Engineer: The target is carbonic anhydrase, and the binder is a 63-residue minibinder. What site does it cover?

Target sequence: MVSGKFGTVINCIDGRTQLPVSNWIKENYSVDYVDTITEPGPDKVFLEANIEKIEQIKSKILISIKAHNSTLIVIAGHHDCAANPISKDEHLIQIRTSISLIKSWNLPVKVMGLWVNDQWKVQLVDE

Starting binder: MVRVLITVAEAIIDEFENGRSGPPSKEFLEEALRNHRERAAQIEPSERVLSLLRELERVVEAA

In silico complex, binder last:
Amino acid sequence: MVSGKFGTVINCIDGRTQLPVSNWIKENYSVDYVDTITEPGPDKVFLEANIEKIEQIKSKILISIKAHNSTLIVIAGHHDCAANPISKDEHLIQIRTSISLIKSWNLPVKVMGLWVNDQWKVQLVDE
Amino acid sequence: MVRVLITVAEAIIDEFENGRSGPPSKEFLEEALRNHRERAAQIEPSERVLSLLRELERVVEAA
Repeated sequence: MVSGKFGTVINCIDGRTQLPVSNWIKENYSVDYVDTITEPGPDKVFLEANIEKIEQIKSKILISIKAHNSTLIVIAGHHDCAANPISKDEHLIQIRTSISLIKSWNLPVKVMGLWVNDQWKVQLVDE
Repeated sequence: MVRVLITVAEAIIDEFENGRSGPPSKEFLEEALRNHRERAAQIEPSERVLSLLRELERVVEAA
């Protein structure tokens, strides 16, 4: 069993979101480490029902839960995403849809969404 | 596979009917419908998937 508490994040490959999201999770939840899974525009991937990519992401989430006892899954979307150039409000729809899909897996974890705004500050997505 | 299509379609329809950010744009919903049709064509869709495709079509028309 590994030491410390872990969460898992599905974040964009965009380097501008990496530290802000991971630091926010550590600061606002009781986790010591954040396992990071990247996918360009991950909120779009879930919304598009891209089954192959979703299954790859899920397999990594399952590793995080089984090996690290992660109790938290976070899906993040961000402003100025090259892979997903849509409005903030439409990003929020995609993030909430992603939350619903991840929750449908019935894993023993909390699921939440984060938005990285145009100031590169992290905001919790209202469910 | 089938569960993914069902869950995403249900979530999009809910956002149209009850969304906190206001309803999605017609363009957003048209793209969602196109994606679901494409994914459903890659499998043998269940009656539930076909029913949700029809509901997505109605939502697009209403938007």

Analyst: A mostly helical surface, where the target's hydrophobic L47, I51, I93 and L101 lie among polar residues such as E90, R96 and T97. The binder meets it with its first two helices and the loop between them. The structures here are modeled, so every effect on binding is a prediction rather than a measurement.

Engineer: The first mutant is V4E, in the binder's first helix. How does it fare?

Analyst: It is predicted to bind more weakly than the start. Valine rests against the target's A49, I51 and L101, while glutamate keeps only L101. Binder R39 also loses its hydrogen bond to the backbone of target E48. A charge probably suits this hydrophobic patch poorly, and the start remains the running best.

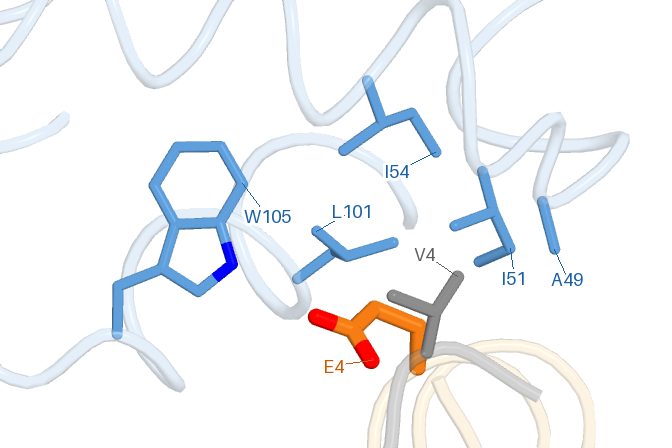
V4E near target A49, I51 and L101, with the old side chain gray, the new one orange and target residues blue. The close-ups each come from a single predicted structure, whose polar contacts are dashed; the text counts only contacts that most of the models share.

Engineer: What about A11M, further along that helix?

Analyst: It comes out about level in the prediction. Alanine touches only target T97, and methionine reaches R96 and S100 too, while binder F28 picks up target I86. The flexible chain seems to be accommodated, but the added contact brings no clear benefit, so alanine stays.

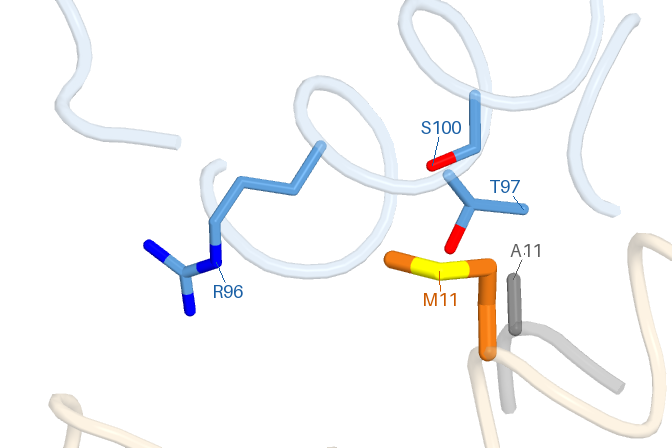
A11M beside target R96, T97 and S100.

Engineer: And F28V, in the second helix?

Analyst: That mutant is expected to be a far weaker binder. The phenylalanine ring spans the target's L47, E90, I93 and Q94, whereas valine reaches only E90. Although still hydrophobic, valine is probably too short to fill the space.

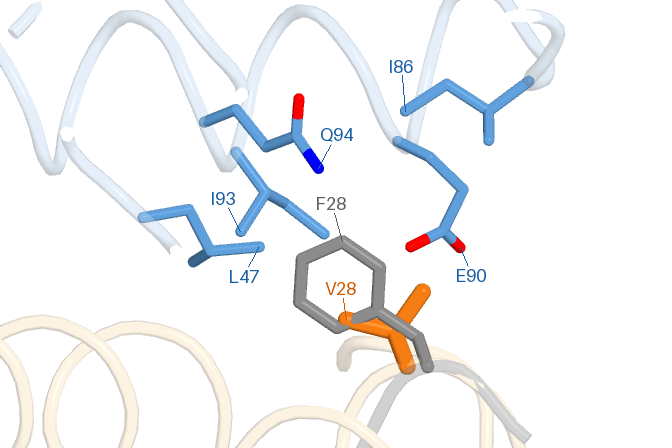
F28V among target L47, I86, E90, I93 and Q94.

Engineer: What does F28Y do at the same position?

Analyst: It comes out far behind the running best in the prediction. Tyrosine touches the same target residues as phenylalanine, so the contacts don't explain the drop. One possibility is that its hydroxyl gives up water without finding a hydrogen-bond partner. F28 is kept.

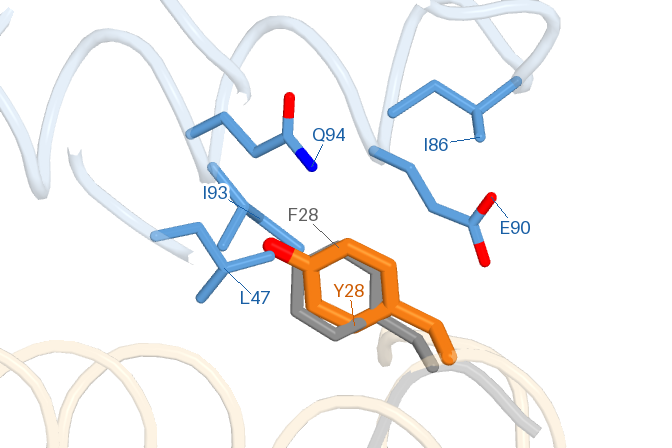
F28Y with target L47, I86, E90, I93 and Q94.

Engineer: How about S25T, in the connecting loop?

Analyst: Predicted binding is essentially unchanged. Serine and threonine both hydrogen-bond to target E90, which suggests that their shared hydroxyl does the job and the extra methyl adds little. The swap isn't carried forward.

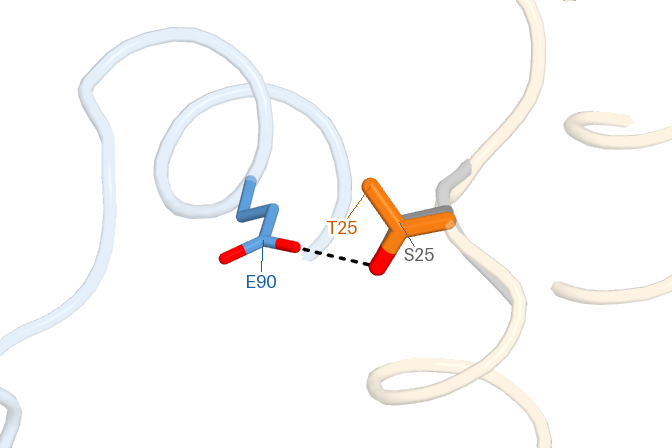
S25T next to target E90.

Engineer: What happens with M1W, at the binder's N-terminus?

Analyst: It is predicted to bind far more weakly. Methionine lies against target I51, and tryptophan keeps that contact while adding E55. No lost contact accounts for the result, though a rigid, bulky ring may fit here less comfortably than a flexible chain.

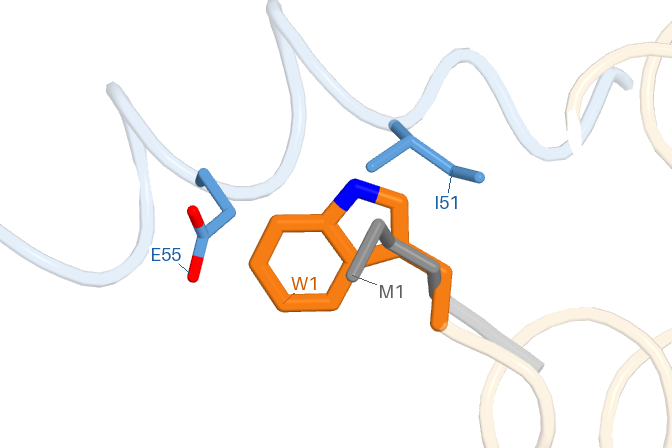
M1W beside target I51 and E55.

Engineer: Back in the first helix, how does A11H compare?

Analyst: This mutant comes out behind in the prediction. Histidine keeps the contact with target T97, adds R96, and hydrogen-bonds to S100 and the T97 backbone. Those bonds may not repay the cost of stripping water from the polar groups involved.

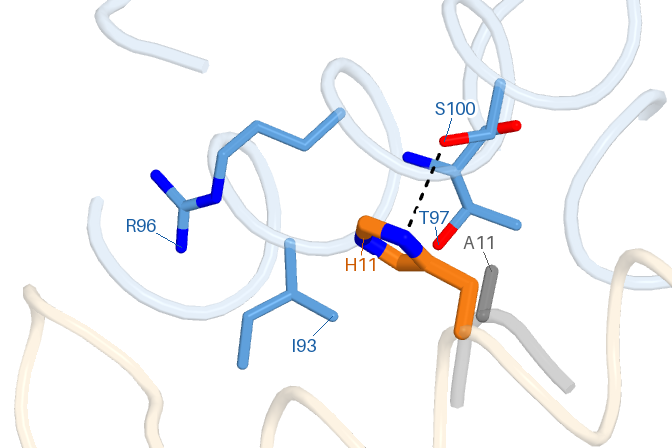
A11H near target I93, R96, T97 and S100.

Engineer: And P24M, in the loop?

Analyst: A weaker binder is expected. Either residue touches target I93, but the surroundings shift. Binder S21 trades its packing against target D89 for I93, binder F28 gains target I86, and binder R39 loses its bond to the target's E48 backbone. Proline restricts the backbone, so it may help hold the loop in shape.

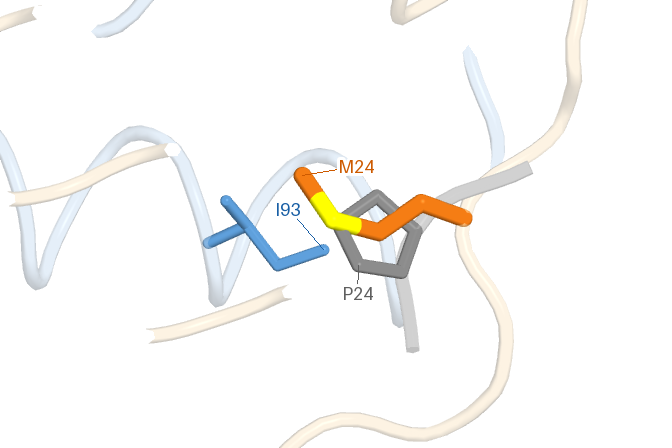
P24M against target I93.

Engineer: What does the prediction say about H36Q, in the second helix?

Analyst: It comes out ahead and becomes the running best. Histidine only grazes target L47, and glutamine only grazes A49, so the contacts offer little explanation. A flexible polar side chain may simply settle more easily at the rim of the interface.

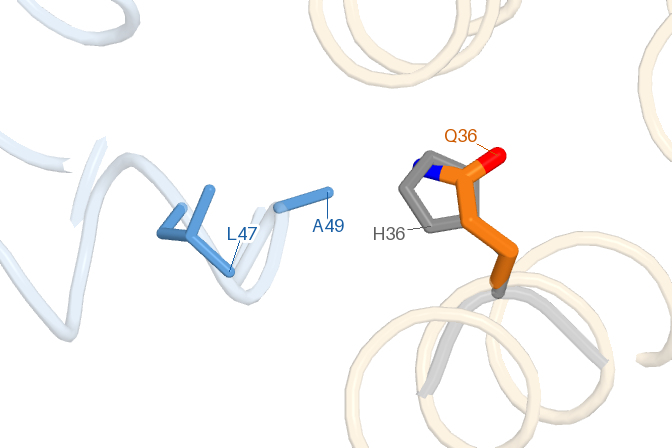
H36Q near target L47 and A49.

Engineer: With Q36 in place, what does A11V do?

Analyst: It is predicted to bind more weakly than the running best. Valine touches target T97 just as alanine does, and binder R20 gains a contact with target D126. Nothing is visibly lost, but valine branches close to the backbone, which could be awkward at this spot on the helix.

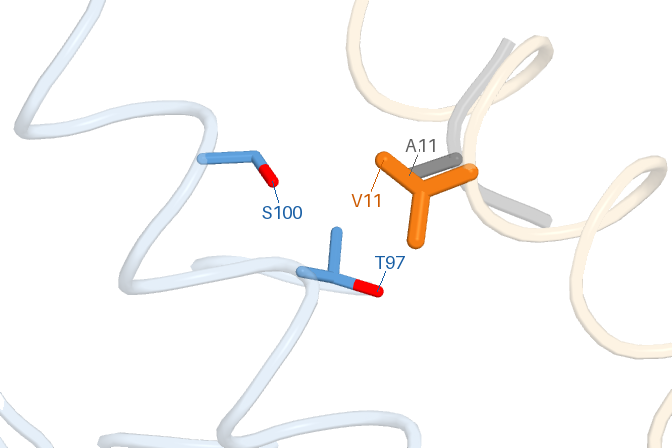
A11V beside target T97 and S100.

Engineer: And A11Y?

Analyst: That one comes out far behind in the prediction. Tyrosine extends beyond target T97 to R96 and S100, while binder E15 loses its salt bridge to R96 and binder F28 loses touch with target L47. Since methionine is tolerated and histidine is not, the trouble may be a rigid ring more than size alone.

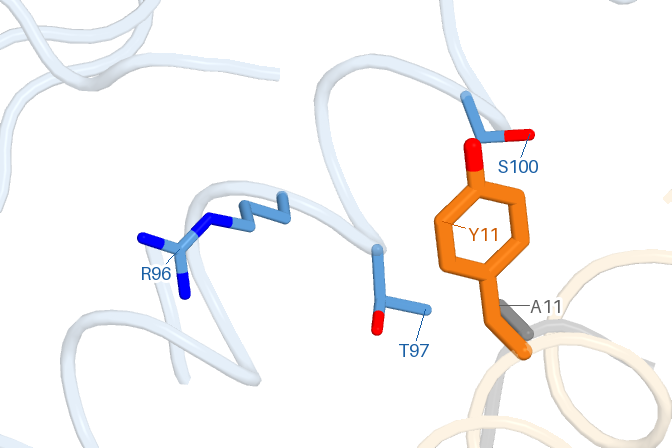
A11Y with target R96, T97 and S100.

Engineer: How does T7V fare, one helical turn earlier?

Analyst: It is predicted to bind more tightly, and it joins H36Q in the running best. Both residues sit against the target's S100 and L101. Valine has nearly threonine's shape, with a methyl in place of the hydroxyl, so the gain plausibly comes from offering that leucine a fully nonpolar neighbor.

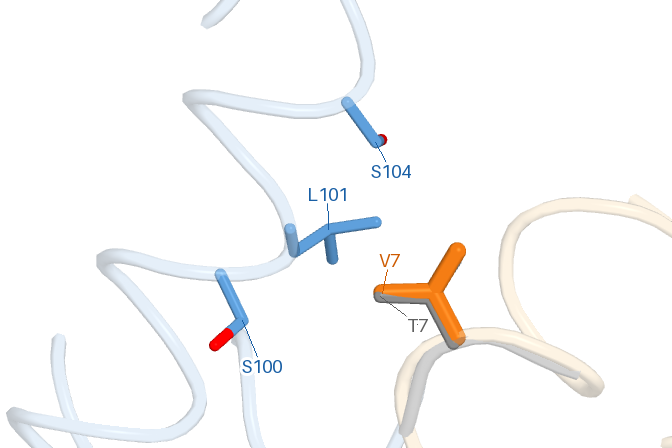
T7V near target S100, L101 and S104.

Engineer: What if A11V is made alongside V7?

Analyst: The mutant is expected to be a weaker binder than the running best. Target T97 remains the only partner for either alanine or valine, so the contacts again leave the loss unexplained. A11 stays.

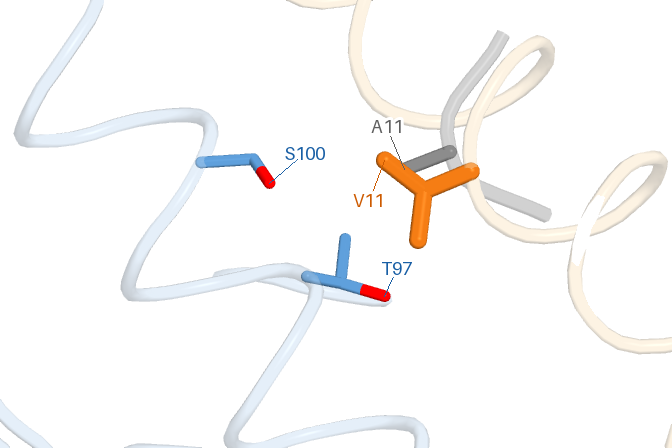
A11V with target T97 and S100.

Engineer: What about R37Q, in the second helix?

Analyst: The prediction hardly moves. Neither arginine nor glutamine makes lasting contact with the target, which probably explains why removing the charge matters so little. The running best keeps R37.

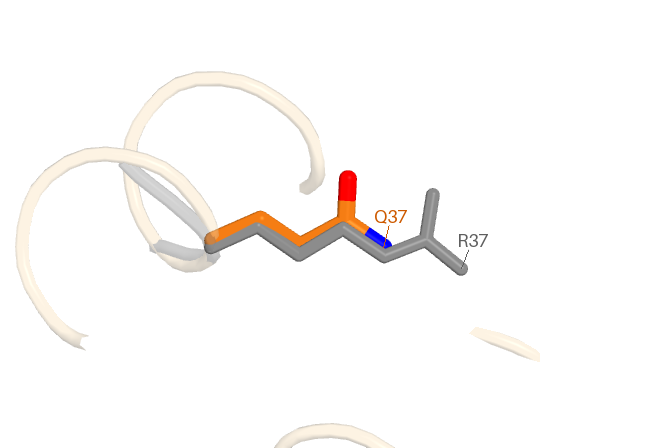
R37Q, with no target residue close enough to be drawn.

Engineer: And R20S, in the loop?

Analyst: It is expected to bind about as well as the running best. Arginine lies against the target's D126 and E127 and hydrogen-bonds to the E127 backbone, whereas serine merely brushes target R96. Those contacts with the end of the target chain appear to be worth little overall. The swap isn't adopted.

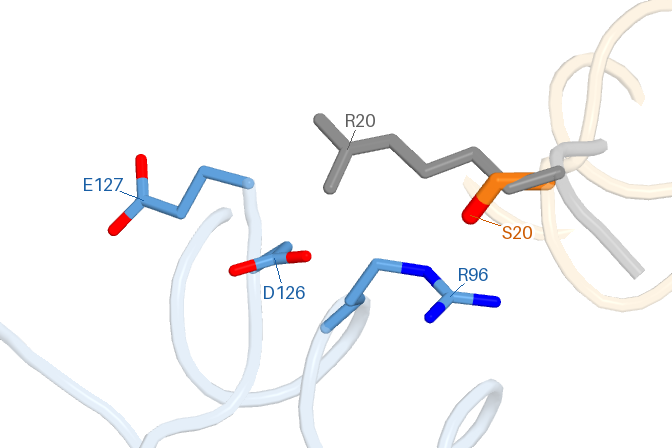
R20S near target R96, D126 and E127.

Engineer: How does E15Q do, in the first helix?

Analyst: It comes out roughly even in the prediction. Glutamate touches target I93 and forms a salt bridge with R96. Glutamine gives up that bridge but touches both residues, and it hydrogen-bonds to target T97 and the I93 backbone. Binder F28 also slips off target L47. The new bonds may offset the losses, and E15 stays.

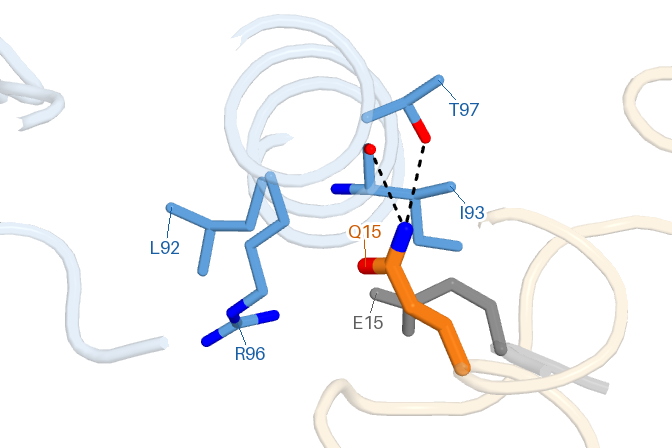
E15Q among target L92, I93, R96 and T97.

Engineer: What comes of L29M, in the second helix?

Analyst: A stronger binder is expected, and this mutant becomes the running best. Neither leucine nor methionine holds a contact with the target, though binder E15 now packs against target R96 as well as pairing with its charge. The effect may be indirect, perhaps through how the binder's helices sit together.

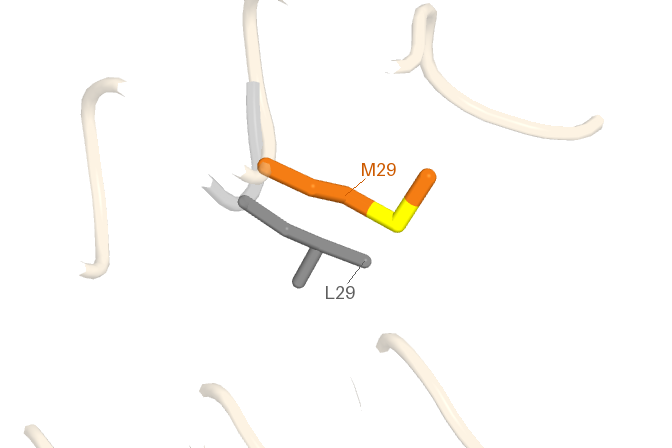
L29M, with no target residue near enough to appear.

Engineer: And A11V, now that M29 is present?

Analyst: Predicted binding is about the same as for the running best. Valine keeps alanine's contact with target T97, while binder V7 stops packing against target S104 and binder E15 against target R96. Valine's cost seems to depend on the rest of the binder, but it offers no gain here either, so alanine is retained.

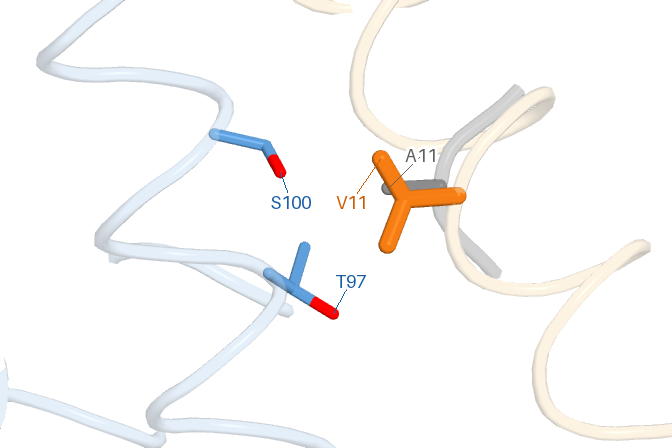
A11V next to target T97 and S100.

Engineer: Which design is best overall?

Analyst: The one carrying T7V/L29M/H36Q. It comes out far ahead of the start in the prediction, and its interface is modeled with confidence.

Final binder: MVRVLIVVAEAIIDEFENGRSGPPSKEFMEEALRNQRERAAQIEPSERVLSLLRELERVVEAA

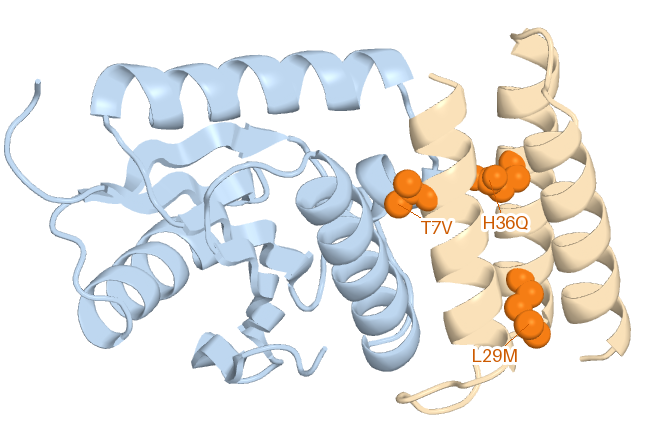
The whole final complex, with the target pale blue, the binder pale orange and the side chains of T7V/L29M/H36Q as orange spheres.

Engineer: So what does this target want from a binder?

Analyst: The predictions favor a first helix with a compact, nonpolar face. Binder V4 covers target A49, I51 and L101, and valine is preferred to threonine at position 7, also beside L101. Binder V8 and I12 meet target L47, though no swap tests them. On the second helix, position 28 favors phenylalanine against the target's I86, E90, I93 and Q94, with both valine and tyrosine far behind. At position 11, facing target T97, alanine is enough and methionine is tolerated.

In the binder's loop, the predictions favor proline at 24 against target I93, and accept serine or threonine at 25 for bonding to target E90. The charges on binder E15, R20 and R37 each appear dispensable. Methionine at 29 and glutamine at 36 are favored despite little or no target contact, so positions beside the interface deserve attention too.

What the predictions disfavor is glutamate at binder position 4, tryptophan at 1, and rings at 11, where valine is at best neutral. Reaching more of the target with a larger side chain brings no predicted gain in these mutants, while matching the shape and polarity of the surface seems to matter more.